Q: The target is a putative nickel-responsive regulator from the TACK group: MTEGVVRTGISLPANLLREFDELIRARGYKNRSKAISDALVHYISEYRWEMAEKEVVGVISLVYDRETRGVSDALTELEHSYSRNIISTLHVHITEDRCLEVIVARGYASDINRLAGRLMSQRGVVQLKLLTT

The starting antibody Fv, with heavy (HC) and light (LC) chains each numbered sequentially: VH: DVQLQESGPSLVKPSQTLSLTCSVTGDSVSKKGWSWIRKFPGNRLEYMGYVSRMGFRYYNPSLKSRISITRDTSKNQYYLDLNSVTTEDTATYYCANRILEYWGQGTLVTVSA VL: DIVLTQSPATLSVTPGNSVSLSCRASQSISLDLHWYQQKSHESPRLLIKYAAARLSGIPSRFSGSGSGTDFTLSINSVETEDFGMYFCQQSYELPWTFGGGTKLEIK

Predicted complex (target, then binder):
Amino acid sequence: MTEGVVRTGISLPANLLREFDELIRARGYKNRSKAISDALVHYISEYRWEMAEKEVVGVISLVYDRETRGVSDALTELEHSYSRNIISTLHVHITEDRCLEVIVARGYASDINRLAGRLMSQRGVVQLKLLTT
Amino acid sequence: DVQLQESGPSLVKPSQTLSLTCSVTGDSVSKKGWSWIRKFPGNRLEYMGYVSRMGFRYYNPSLKSRISITRDTSKNQYYLDLNSVTTEDTATYYCANRILEYWGQGTLVTVSA
Amino acid sequence: DIVLTQSPATLSVTPGNSVSLSCRASQSISLDLHWYQQKSHESPRLLIKYAAARLSGIPSRFSGSGSGTDFTLSINSVETEDFGMYFCQQSYELPWTFGGGTKLEIK
Repeated sequence: MTEGVVRTGISLPANLLREFDELIRARGYKNRSKAISDALVHYISEYRWEMAEKEVVGVISLVYDRETRGVSDALTELEHSYSRNIISTLHVHITEDRCLEVIVARGYASDINRLAGRLMSQRGVVQLKLLTT
Repeated sequence: DVQLQESGPSLVKPSQTLSLTCSVTGDSVSKKGWSWIRKFPGNRLEYMGYVSRMGFRYYNPSLKSRISITRDTSKNQYYLDLNSVTTEDTATYYCANRILEYWGQGTLVTVSA
Repeated sequence: DIVLTQSPATLSVTPGNSVSLSCRASQSISLDLHWYQQKSHESPRLLIKYAAARLSGIPSRFSGSGSGTDFTLSINSVETEDFGMYFCQQSYELPWTFGGGTKLEIK
């Protein structure tokens, strides 16, 4: 989010874009990109607000390369910081180089999603799937 | 409209347990998560913890297991207990919904001999 | 714990002028930064959720911006009712934390 901008193209219905442009001009926007960014923040904000109150039970399935330096310690430390949410874990060697870890967790959806995101972002994690109820 | 109201003693002696009640109207205590927050003299706010809709608790580690948050759905109330208080626990205590959108009015609790 | 540093600690302004209040996080917190106003003898009032999304009923002169570590609350054409304390709060990780506040006062 602090990483600057990305250029991308999108296709929109012409009448929708015309109405948007007229509205944002009337509201004082000088820059369509700024107006679109504000609309996206609003959309993300409402979703996150809704998910912040939702409690779920989730299953996180992740695969990681056990040869990545420090990955096991990093995953363990991260899981410890969410220990209040973690019901159980299962750890399986699937090959000499790869481990599967299955985490059953409960709590607020925002916490479970953040745990999953932080696990996925660890160097050495090659895939992660989250299933929630 | 959802309304929250703190109640309890305004003066507590050191080493005692500070016990506060939050009365909720306009919503059911059982349908949401609920938080306690305190504001120290000097305007420092501290998030204390929550009880979830499903009854799970979170407590700020800074409170070193002195804290308990419970609820009574039949009275539509939830509670804060803070054990072994010291003068450093003097603060205005607020109840709020878990996402901190709706706050009670706050109640000042002074811990003094 | 994530530390939120608000600056300035006090901001004196003549009504009608515009101001900006800063909140800096000790690590990236994405958009998970919220702004509150607290007037004397009142409870905090949520103004802005997720950096920039104004709550219903909040005047349009309030706006928020930023992401990651640096966040700003802007008040265009300050009114006398706007004086009081302003706090930022992060919901990125527990324990949730608040900034030390900025006092907005009449010059």

A: All structures and binding changes here come from computation, not from the lab.

Q: Is HC Y50K/I99L bad news for binding?

A: Yes, the prediction is far worse, so the starting design remains the incumbent. HC Tyr50 rests against target Tyr108, and HC Ile99 against target Trp49, Ala52 and Glu53. With lysine and leucine there, no reliable pose emerges, and neither replacement can be blamed alone.

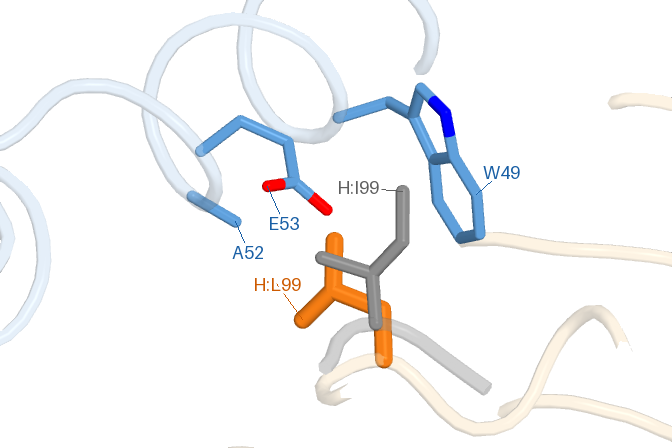
HC I99L beside target Trp49, Ala52 and Glu53, with the old side chain gray, the new one orange and target residues blue. These views use one predicted model apiece and draw its polar contacts as dashes; some don't hold up in repeat predictions, and the text doesn't count them.

Q: How would you describe the impact of HC I99P?

A: Negligible, in the prediction, and the incumbent stays. Proline in this CDR-H3 position keeps the contacts with target Trp49 and Glu53 but loses Ala52. Neighboring HC Arg98 gains packing and a salt bridge with Glu53, which may compensate.

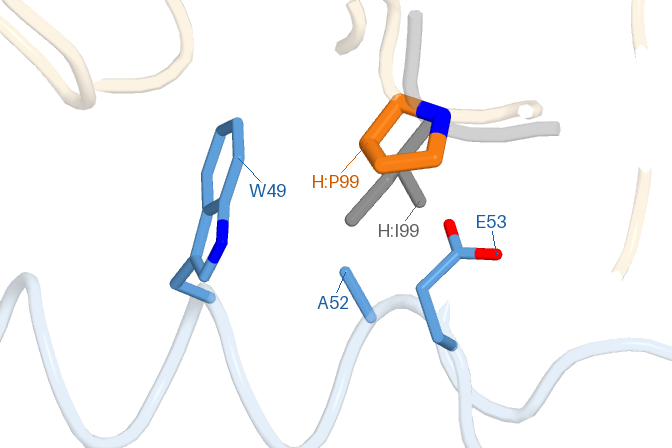
HC I99P with target Trp49, Ala52 and Glu53.

Q: Does HC Y50H give better affinity than the incumbent has?

A: No, poorer predicted affinity, so it is dropped. The CDR-H2 tyrosine lies against target Tyr108, whereas histidine only grazes it. The smaller, more polar ring probably covers that aromatic surface less well.

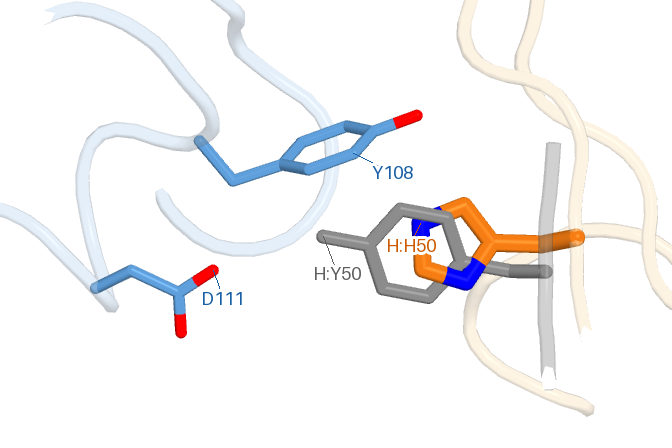
HC Y50H with target Tyr108 and Asp111.

Q: How does HC F56V change affinity?

A: It is predicted to raise it, and this candidate becomes the incumbent. In CDR-H2, phenylalanine contacts target Arg106, while valine meets both Arg106 and Arg84. HC Met54 also gains contact with target Val56. A compact side chain may let the loop settle closer to the target's strands.

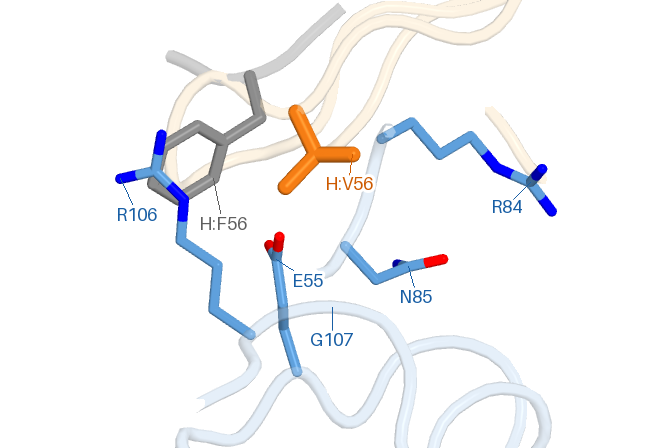
HC F56V with target Glu55, Arg84, Asn85, Arg106 and Gly107.

Q: Is LC L31N/A52R bad news for binding?

A: No, good news in the model, and both replacements join the incumbent. In CDR-L2, Ala52 hardly reaches target Val41, but arginine's long stem lies against it. In CDR-L1, Leu31 skims target Ile44 and Arg48, and asparagine skims only Arg48. Elsewhere, HC Arg53 gains a salt bridge to target Glu55, and HC Glu101 a hydrogen bond to target Trp49. The credit belongs to the pair.

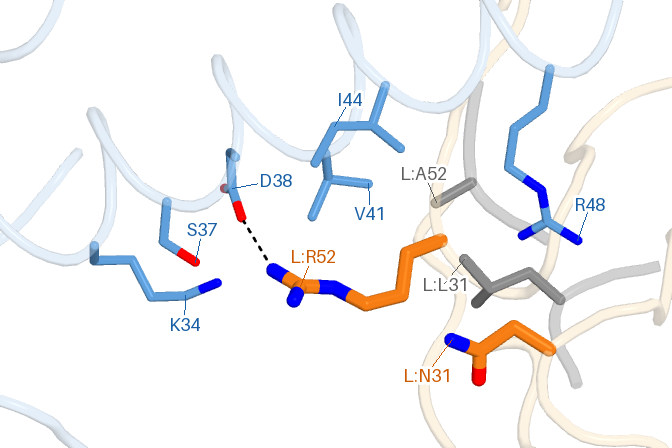
LC L31N/A52R with target Lys34, Ser37, Asp38, Val41, Ile44 and Arg48.

Q: What is the impact of HC G33R?

A: Strongly negative, as modelled, so it is discarded. The CDR-H1 glycine makes only faint contact with target Glu53 and Tyr108. Arginine presses against both, hydrogen-bonds to the Glu53 backbone and forms salt bridges with Glu53 and Glu55. However, HC Tyr50 loses a hydrogen bond to target Asp111, HC Met54 loses target Val56, and HC Glu101 stops packing against target Trp49. The added bulk probably disturbs the surrounding fit, despite the complementary charge.

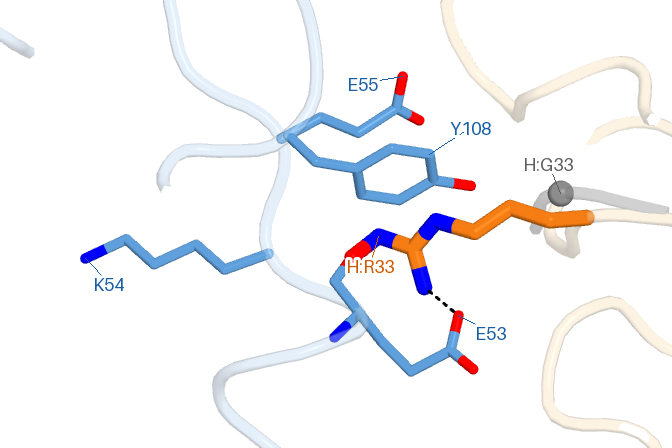
HC G33R with target Glu53, Lys54, Glu55 and Tyr108.

Q: Does HC R98Y with LC D32P improve on the incumbent's affinity?

A: No, predicted affinity is far poorer, and both are dropped. HC Arg98 hydrogen-bonds to the backbone of target Ala52 and leans on Tyr108, while LC Asp32 forms a salt bridge with target Arg48. The replacements remove both charges, and the model finds no dependable pose. This candidate cannot separate their effects.

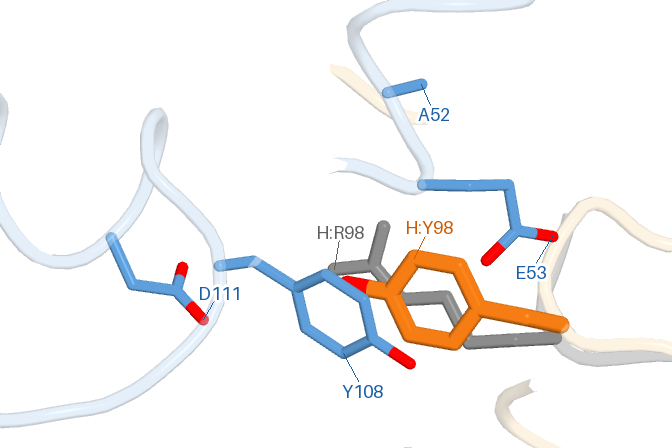
HC R98Y laid onto the earlier design's pose, with target Ala52, Glu53, Tyr108 and Asp111.

Q: How does LC Y50H change affinity?

A: The model leaves it about unchanged, so the incumbent keeps its tyrosine. Both rings lie along target Ser45, Arg48 and Trp49 in a helix. Histidine adds a hydrogen bond to Ser45, and LC His34 gains contact with Trp49. Either ring seems to cover this surface adequately.

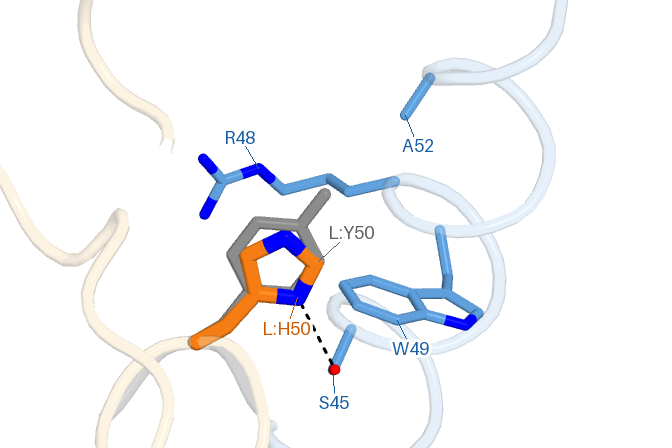
LC Y50H with target Ser45, Arg48, Trp49 and Ala52.

Q: Is HC M54W with LC R52A bad news?

A: Neither good nor bad, by prediction, and neither is kept. Tryptophan retains methionine's backbone hydrogen bond to target Glu55 and its packing against Glu55, Val56 and Val57. It adds packing and a backbone hydrogen bond with Arg106. Meanwhile, LC Ala52 nearly loses touch with target Val41, and the salt bridge from HC Arg53 to Glu55 disappears. Gains and losses may cancel.

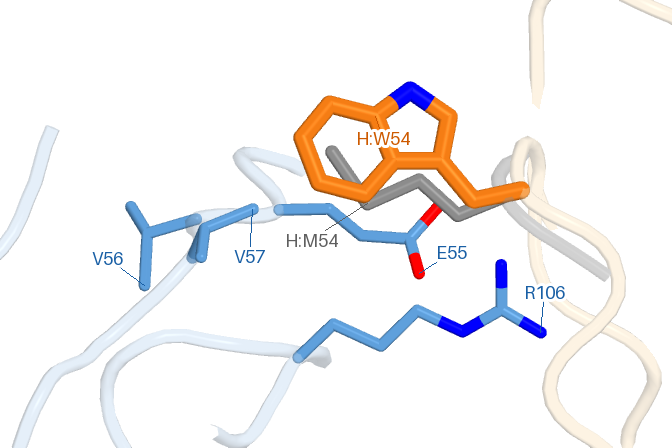
HC M54W with target Glu55, Val56, Val57 and Arg106.

Q: How would you describe the impact of LC L94F?

A: Severely negative in the prediction, so leucine stays. This CDR-L3 residue only brushes target Arg84 and Asp111, yet phenylalanine leaves no credible pose. Such slight contacts do not explain the loss, though the rigid ring may lack room.

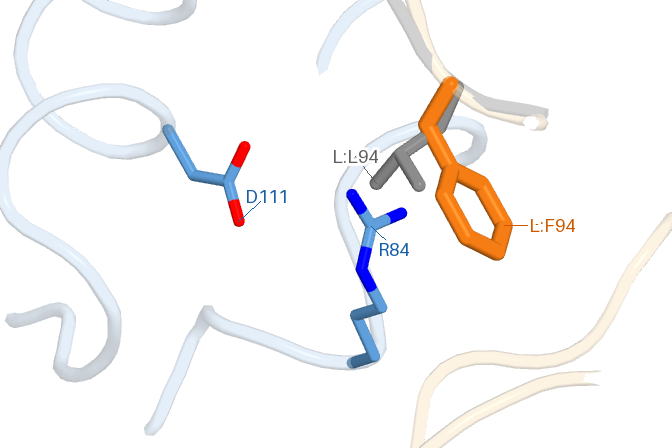
LC L94F laid onto the earlier design's pose, with target Arg84 and Asp111.

Q: Does HC R98E give better affinity than the incumbent has?

A: No, far poorer computed affinity, and it is set aside. No reliable pose remains. Glutamate's side chain cannot replace arginine as a hydrogen-bond donor to the backbone of target Ala52, and it offers less surface to Tyr108. Its negative charge probably also sits badly near target Glu53 and Asp111.

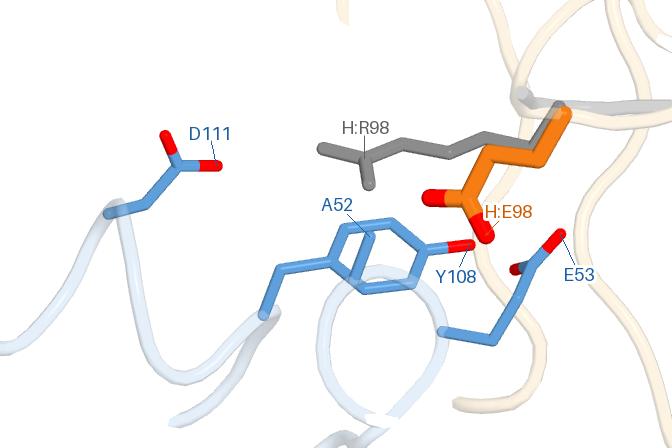
HC R98E laid onto the earlier design's pose, with target Ala52, Glu53, Tyr108 and Asp111.

Q: How does LC D32Y change affinity?

A: It is predicted to lower it sharply, so aspartate stays. Tyrosine cannot form the salt bridge to target Arg48, and the model cannot place the binder with confidence. Together with the earlier proline candidate, this suggests that a small acidic side chain matters here.

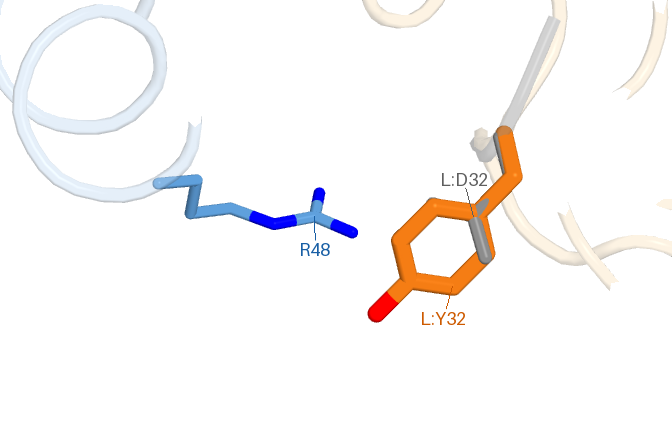
LC D32Y laid onto the earlier design's pose, with target Arg48.

Q: Is LC K49S/Y50L bad news for binding?

A: Yes, the prediction is worse, and the incumbent stands. At framework position 49, serine still touches target Trp49 but lacks lysine's salt bridge to Glu46. Leucine keeps tyrosine's contacts with target Ser45, Arg48 and Trp49. LC His34 gains packing against Trp49 while HC Glu101 loses it. The missing salt bridge is a plausible cause, but losing the ring may also count.

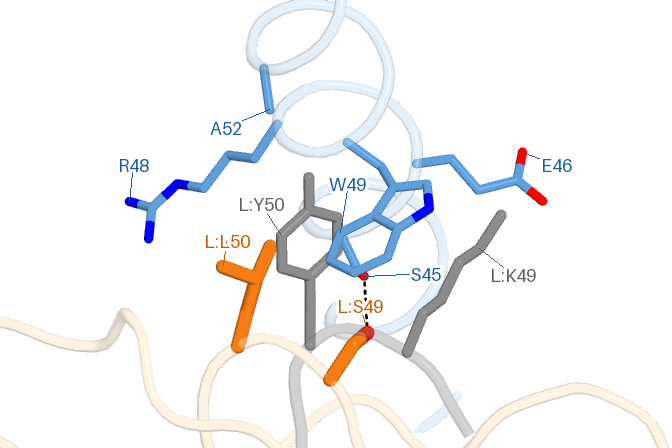
LC K49S/Y50L with target Ser45, Glu46, Arg48, Trp49 and Ala52.

Q: What is the impact of HC I99P on the current incumbent?

A: Positive, in the prediction, and it is carried forward. Like isoleucine, proline contacts target Trp49 and Glu53. HC Arg98 gains packing against Glu53, while HC Glu101 loses its packing against Trp49. Proline may steady the loop, but it was neutral in the starting design, and the contacts do not clearly explain the difference.

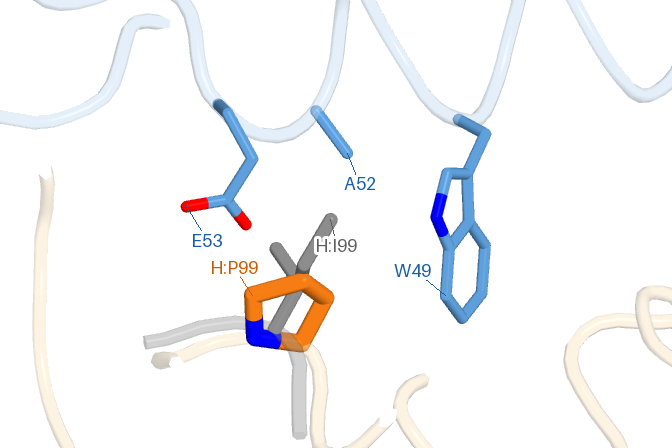
HC I99P with target Trp49, Ala52 and Glu53.

Q: Which design is best overall?

A: The one with HC F56V/I99P and LC L31N/A52R, which has a confidently modelled interface and is predicted to bind far better than the start: VH: DVQLQESGPSLVKPSQTLSLTCSVTGDSVSKKGWSWIRKFPGNRLEYMGYVSRMGVRYYNPSLKSRISITRDTSKNQYYLDLNSVTTEDTATYYCANRPLEYWGQGTLVTVSA VL: DIVLTQSPATLSVTPGNSVSLSCRASQSISNDLHWYQQKSHESPRLLIKYARARLSGIPSRFSGSGSGTDFTLSINSVETEDFGMYFCQQSYELPWTFGGGTKLEIK

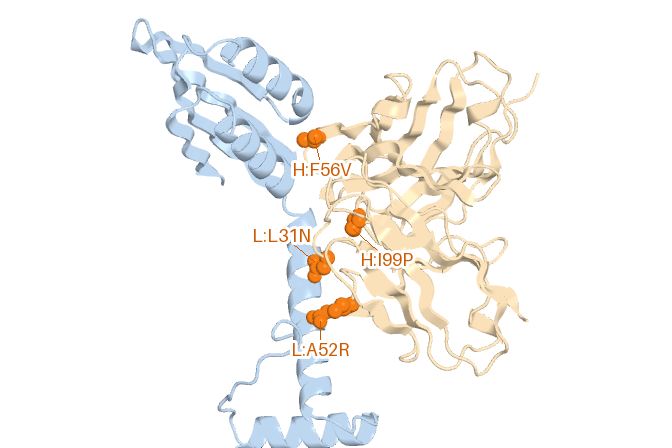
The whole final complex, with the target pale blue, the binder pale orange and side chains that differ from the start as orange spheres.

Q: What does this target want from a binder?

A: Along its helices, the predictions favor complementary charges: LC Asp32 for target Arg48, HC Arg98 for Glu53 and the Ala52 backbone, and probably LC Lys49 for Glu46. Target Trp49 is covered in part by HC Pro99 and a ring at LC 50, where tyrosine or histidine serves. LC Asn31 and Arg52 are favored as a pair, meeting target Arg48 and Val41 in the final model.

At the strands, the predictions favor HC Tyr50 against target Tyr108 and compact HC Val56 between Arg106 and nearby Arg84, with HC Ser52, Arg53 and Met54 hydrogen-bonding to Glu55.

They disfavor arginine at HC 33, phenylalanine at LC 94, histidine at HC 50, and giving up the charge at HC 98 or LC 32. Extra contacts are a poor bargain when they appear to disturb the existing fit.